Mutations in a nanobody designed against ribosomal silencing factor RsfS

The target was RsfS: MRDLAVAALEDAKGQDIQVIDLADRSSFADYMIIVSGTSTRQVKAMSDRLIDNVRAHGIRPLGVEGAREAEWILVDLADVVVHLMLPQTRAFYNLEKLWAAPPASRSLRA

The starting nanobody was: QVQLVESGGGLVQVGGSLRLSCVVSGSIFELEIVGWYRQAPGKRREMVADIPNEGKPKYAGSVKGRFTISRDNAKKTSYLQMNNVKPEDTGVYYCRLRGVGQYWGQGTQVTVSS

The site on RsfS spanned a strand surface (Met32, Glu65, Trp72, Leu74, Asp76, Val81, His83), hydrophobic helical residues (Phe92, Tyr93, Leu95, Leu98, Trp99) and loops bearing Leu22, Phe28 and Ala78. All structures were modeled, so every effect on binding is a prediction rather than a measurement. Numbering runs sequentially along each chain and follows no antibody scheme. Each variant was made from the best design so far, called the parent sequence.

The first variant, Gly101Arg, altered CDR3 of a starting design that could not be placed reliably on the target. It was predicted to bind better and became the parent sequence. Arg101 formed a salt bridge with target Asp76, hydrogen-bonded to the backbone of target Phe28 and Ala78, and lay against target Phe28 and Val81. Its long side chain, tipped with several hydrogen-bond donors, probably anchored the loop.

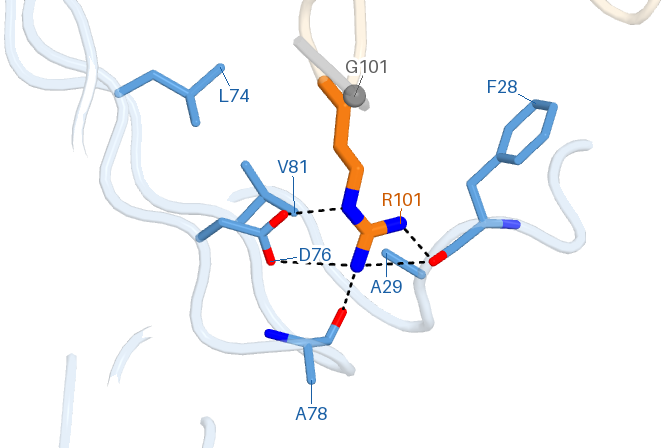
Gly101Arg with the old residue in gray, the new one in orange and target residues, including Phe28, Asp76, Ala78 and Val81, in blue. Here and below, any dashes link polar atoms that lie close in one sampled model; only those that persist from model to model count as bonds in the text.

Gly26Ala/Asp50His changed a CDR1 glycine that grazed target Phe28 and a CDR2 aspartate hydrogen-bonded to target Tyr93. The pair was computed to be unfavorable. No dependable binding mode remained, perhaps because histidine fitted poorly beside the tyrosine, though either mutation could have been responsible.

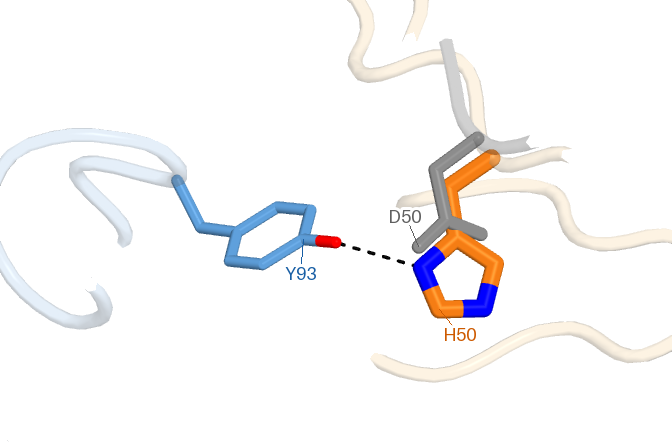
Asp50His beside target Tyr93.

Arg98Val/Arg101Leu replaced two CDR3 arginines, the first resting on target Trp72 and the second paired with target Asp76. This was expected to reduce affinity. The nanobody's placement became uncertain, plausibly because leucine can form neither the salt bridge nor the side-chain hydrogen bonds.

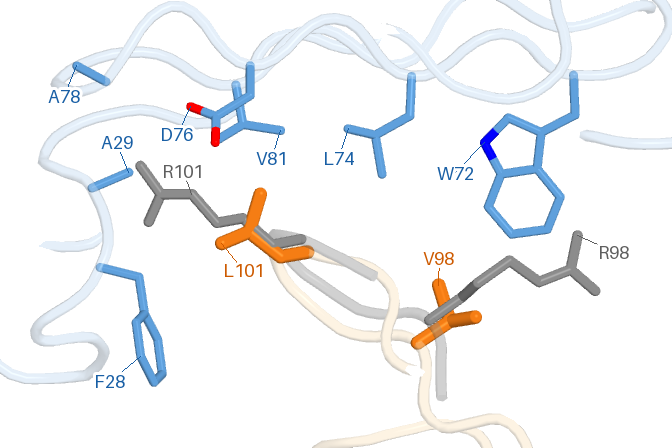
Arg98Val/Arg101Leu with target Phe28, Trp72, Leu74 and Asp76.

In Glu54Arg/Arg101Lys, both original residues made salt bridges, to target Lys97 and Asp76 respectively. The variant was predicted to bind far worse and gave no reliable complex. Arg54 may have repelled the target lysine, while Lys101 kept the charge but lacked arginine's spread of donors. The two effects could not be separated.

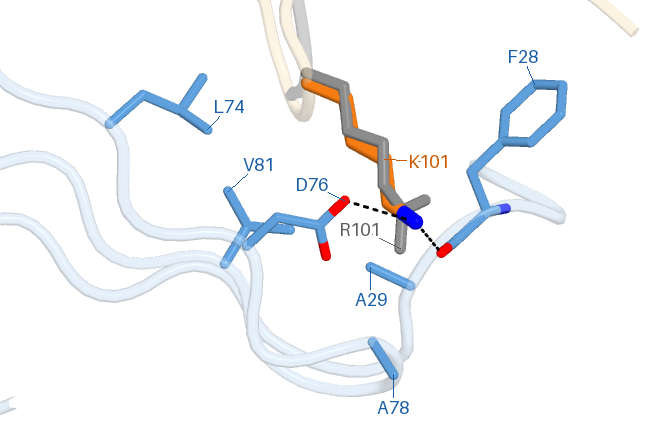
Arg101Lys near target Phe28, Asp76 and Ala78.

Lys56Ala shortened a CDR2 residue at the edge of target Phe92. Predicted binding was about the same. Alanine kept the marginal contact, suggesting that the lysine contributed little, and the parent sequence was retained.

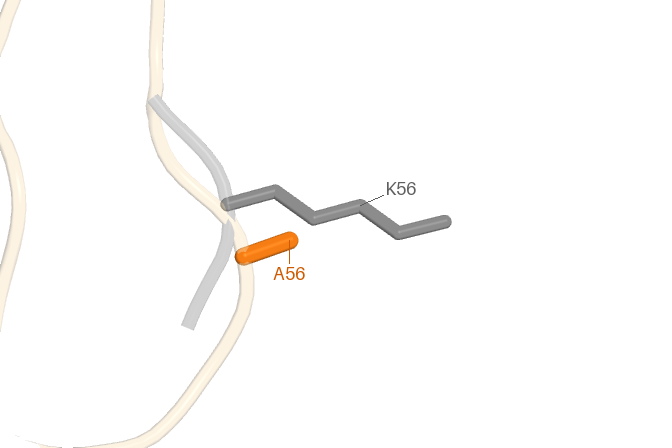
Lys56Ala, with no target residue near enough to be drawn.

Arg98Pro/Arg101Leu again exchanged the arginines that met target Trp72 and Asp76. It was computed to be strongly unfavorable, and the complex could not be modeled with confidence. Since Leu101 had done less badly alongside Val98, proline probably added a cost by constraining the CDR3 backbone.

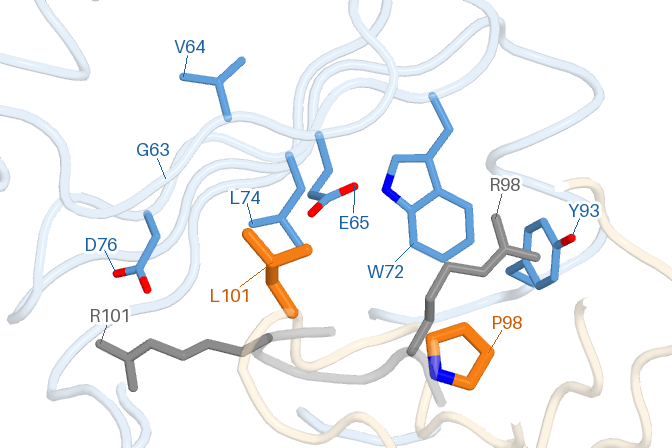
Arg98Pro/Arg101Leu with target Glu65, Trp72, Leu74 and Asp76.

Tyr103Trp enlarged a CDR3 aromatic that only brushed target Phe28. The mutation was expected to enhance affinity and was carried forward. Tryptophan packed against that phenylalanine, likely because its larger ring reached farther. Binder Arg98 also gained a hydrogen bond to the backbone of target Trp72 and contact with target Leu74.

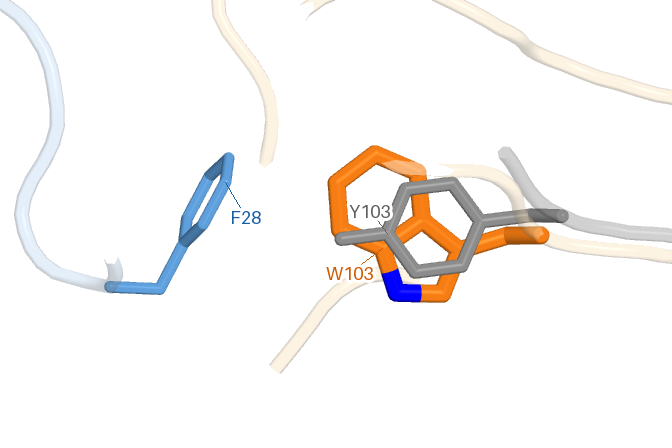
Tyr103Trp beside target Phe28.

Leu31Asn replaced a CDR1 leucine that lay against target Leu98 and Trp99, its backbone hydrogen-bonded to the latter. The variant was level with the parent sequence by the score and was not kept. Asparagine retained both packing contacts and bonded to the backbone of target Leu98 instead, while binder Gly99 lost its bond to target His83. Gains and losses may have cancelled.

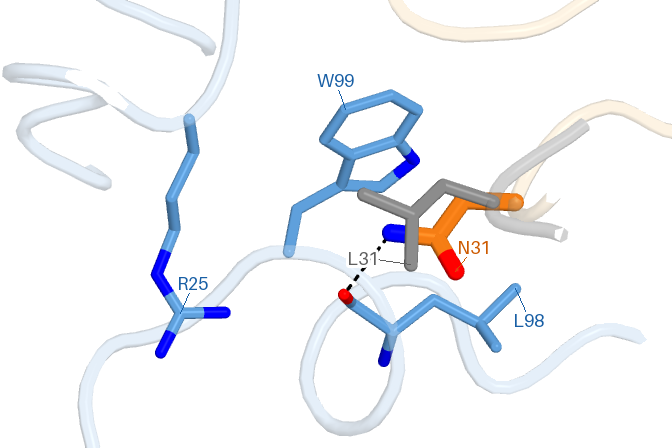
Leu31Asn with target Arg25, Leu98 and Trp99.

Gly99Asn/Arg101Glu changed the glycine whose backbone bonded to target His83 and the arginine paired with target Asp76. A large reduction in affinity was expected, and no trustworthy placement emerged. Repulsion between glutamate and the target aspartate was a likely cause, although asparagine may also have crowded the loop.

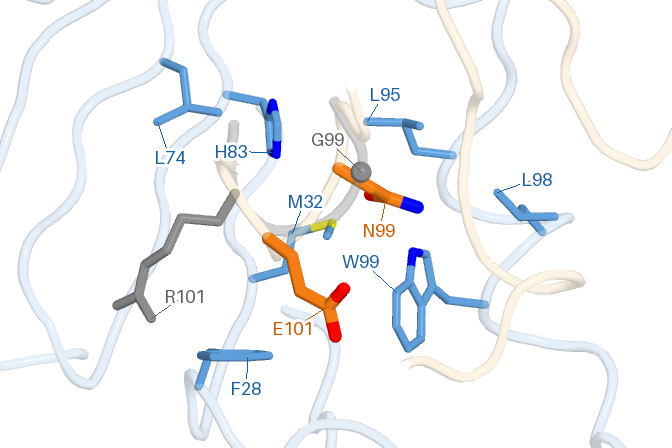
Gly99Asn/Arg101Glu among target Phe28, Met32, His83 and Trp99.

Arg98Phe put an aromatic ring where arginine had touched target Trp72 and Leu74 and bonded to the tryptophan's backbone. It was inferior by the score. Phenylalanine kept only the packing with target Trp72, and binder Leu31 and Val100 lost contact with target Leu98 and Val81 respectively. The rigid ring apparently could not substitute for a flexible, polar side chain.

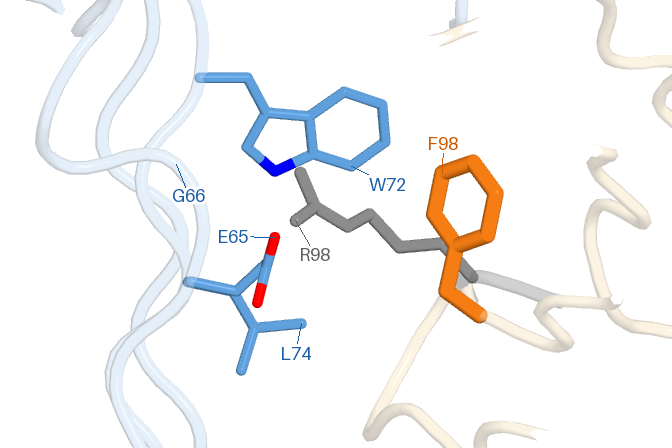
Arg98Phe near target Glu65, Trp72 and Leu74.

Leu31Met/Pro52Ala altered the leucine on target Leu98 and Trp99 and a CDR2 proline just within reach of target Tyr93. The pair was computed to be neutral and was not adopted. Methionine added contact with target Leu108, and alanine remained peripheral. Any gain was perhaps offset by the loss of hydrogen bonds from binder positions 31 and 98.

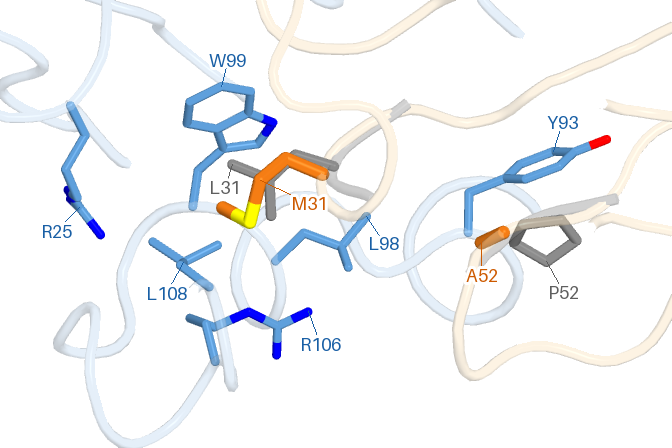
Leu31Met/Pro52Ala with target Tyr93, Leu98, Trp99 and Leu108.

Pro52Leu/Gln102Ser changed the same proline and a CDR3 glutamine that touched and hydrogen-bonded to target Glu65. This variant was predicted to bind far better and became the parent sequence. Leu52 packed against target Phe92 and Tyr93. Ser102 kept the bond to target Glu65, which gained a salt bridge from binder Arg96 and a hydrogen bond from binder Trp104. Meanwhile, binder Leu31 left target Leu98, and binder Arg98 kept only its packing with target Trp72. Leucine may have covered the aromatic patch while serine made room around the glutamate, but neither was tested alone.

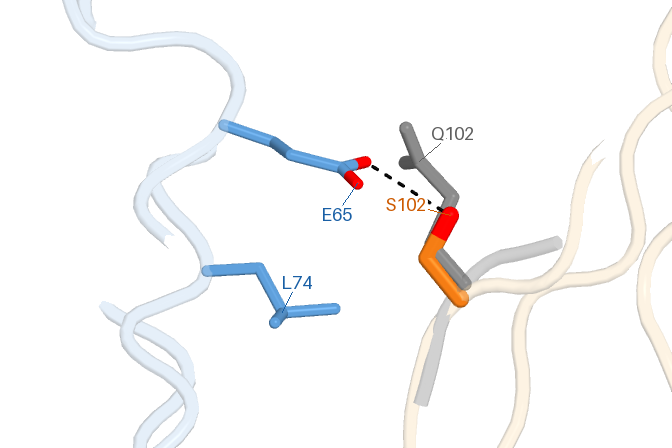
Gln102Ser with target Glu65 and Leu74.

Leu31Asn/Val100Leu involved two residues touching target Trp99, the CDR3 valine also meeting target Leu22 and Val81. It was computed to be unfavorable. Both new residues still touched the tryptophan, but Leu100 traded valine's other partners for target Phe28 and Met32, and binder Ile33 lost target Leu95. Leu31Asn had been neutral in an earlier parent sequence, making the bulkier Leu100 the likelier cause.

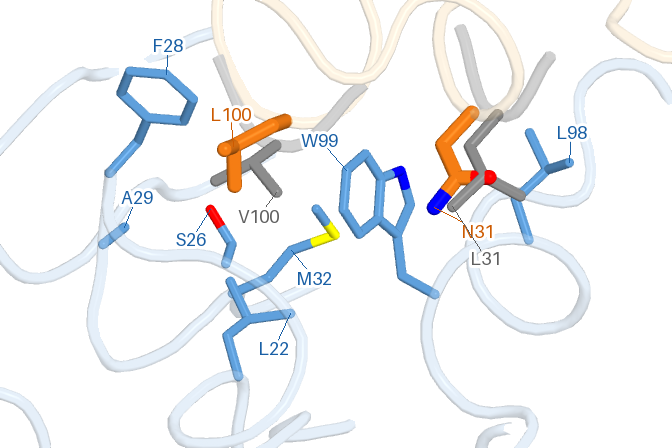
Leu31Asn/Val100Leu among target Leu22, Phe28, Met32 and Trp99.

Lys58Trp replaced a CDR2 lysine lying against target Phe92. The result was far inferior by the score. Tryptophan scarcely reached that ring, and binder Ile33 parted from target Leu95. Lysine's slender chain probably fitted where a broad indole could not.

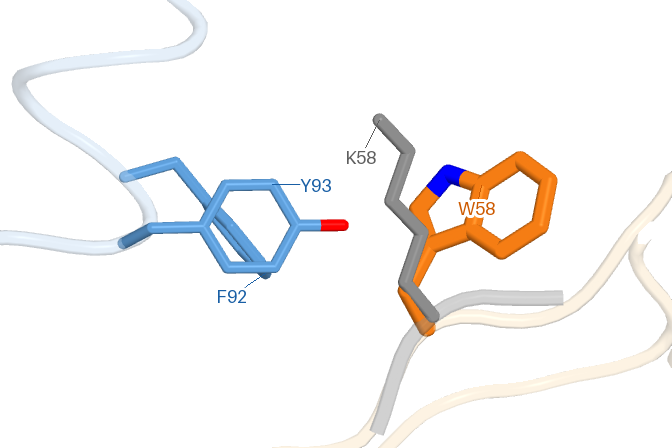
Lys58Trp near target Phe92 and Tyr93.

Asp50Asn removed the charge from the residue that touched and hydrogen-bonded to target Tyr93. It was expected to reduce affinity sharply. Asparagine kept the bond but lost the packing. A carboxylate may accept the tyrosine's hydrogen bond more strongly, although the contacts alone did not explain so large an effect.

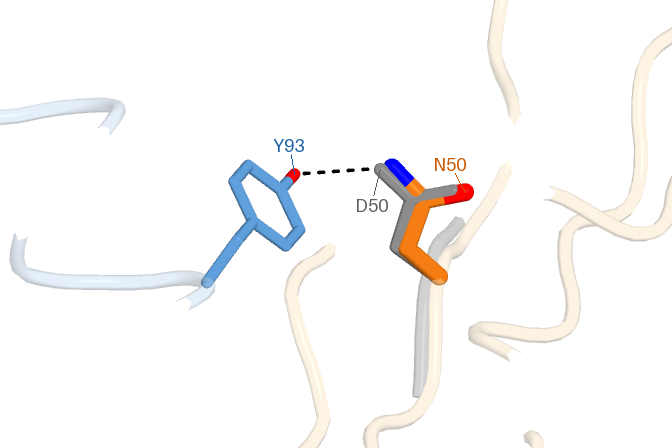
Asp50Asn beside target Tyr93.

Gly99Val added a side chain where glycine had bonded to target His83 through its backbone. The variant was predicted to bind worse. Valine preserved the bond and reached target Met32, Leu95 and Trp99, but binder Val100 lost target Leu22 and Val81, and binder Ile33 lost target Leu95. The added bulk seemed to displace neighbors that were already well seated.

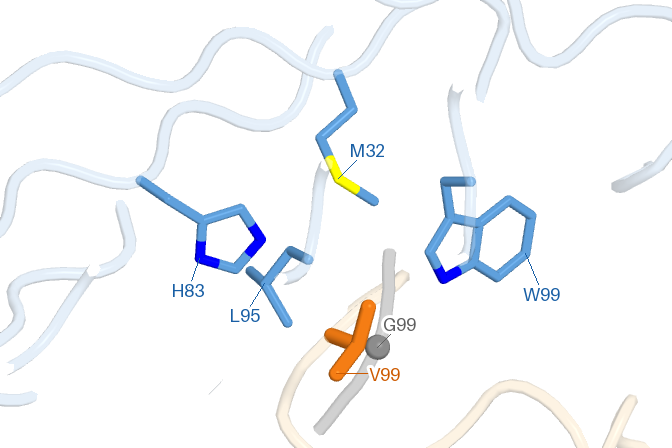
Gly99Val among target Met32, His83, Leu95 and Trp99.

Pro57Ile changed a CDR2 proline that skimmed target Phe92. Expected affinity was essentially unchanged, so the parent sequence stood. Isoleucine stayed just as peripheral, and a new hydrogen bond from binder Lys56 to the backbone of target Phe92 brought no evident benefit.

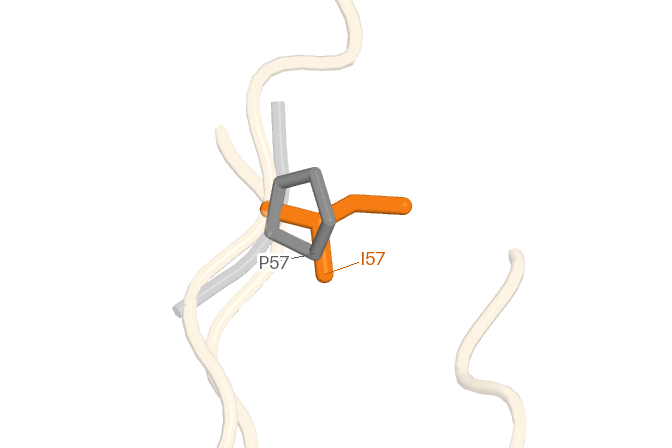
Pro57Ile, with no target residue close enough to show.

Ile28Leu reshaped a CDR1 residue in faint contact with target Arg25. It was computed to be neutral and was not retained. Leucine reached target Trp99, perhaps adding little because binder Leu31 and Val100 already touched that ring.

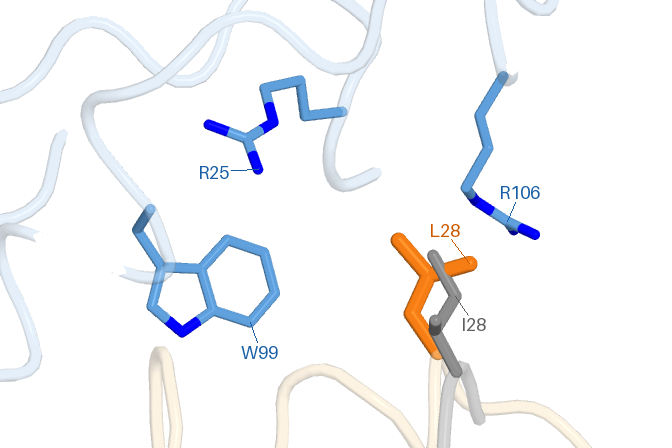
Ile28Leu with target Arg25, Trp99 and Arg106.

Arg98Val/Val100Leu replaced the arginine on target Trp72 and the valine among target Leu22, Val81 and Trp99. It was predicted to bind worse. Val98 still met target Trp72, while Leu100 again shifted to target Phe28 and Met32 and binder Ile33 lost target Leu95. The repeated pattern suggested a poor fit for leucine, though losing Arg98 may also have mattered.

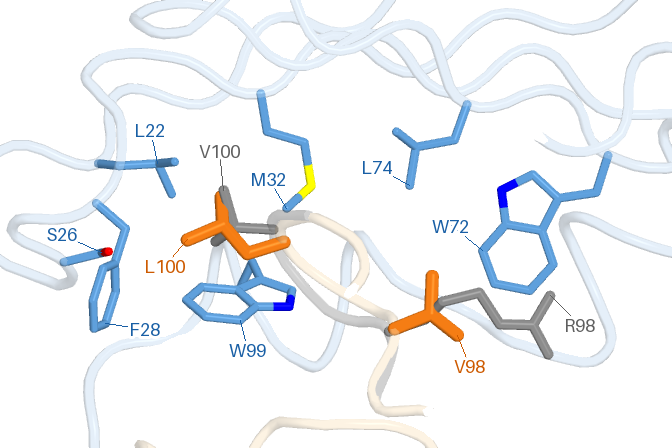
Arg98Val/Val100Leu with target Leu22, Phe28, Met32, Trp72 and Trp99.

The best design overall carried Pro52Leu/Gly101Arg/Gln102Ser/Tyr103Trp. It had a confidently modeled interface and was predicted to bind far better than the starting nanobody.

Its sequence was: QVQLVESGGGLVQVGGSLRLSCVVSGSIFELEIVGWYRQAPGKRREMVADILNEGKPKYAGSVKGRFTISRDNAKKTSYLQMNNVKPEDTGVYYCRLRGVRSWWGQGTQVTVSS

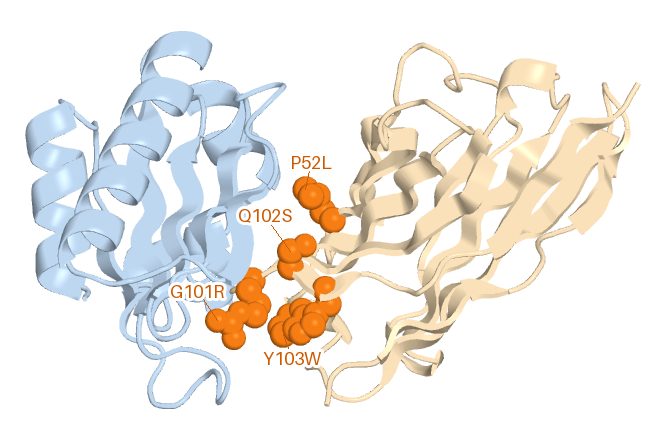
The final complex, with RsfS in pale blue, the nanobody in pale orange and the side chains that differ from the start as orange spheres.

Against RsfS, the predictions favored a CDR3 anchored by Arg101, which engaged target Asp76 and the nearby backbone. Around it they favored glycine at 99 and a compact valine at 100, both backbone-bonded to target His83, with arginine at 98 on target Trp72 and tryptophan at 103 on target Phe28. In CDR2 they favored an acidic Asp50 at target Tyr93 and a slender Lys58 along target Phe92. Hydrophobic Leu52 on those two rings was favored jointly with small, polar Ser102 at target Glu65. Binder positions 28, 31, 56 and 57 tolerated substitution without predicted gain. The models argued against replacing Arg101, neutralizing Asp50, adding bulk at 99 or probably 100, and placing large aromatics at 58 or 98.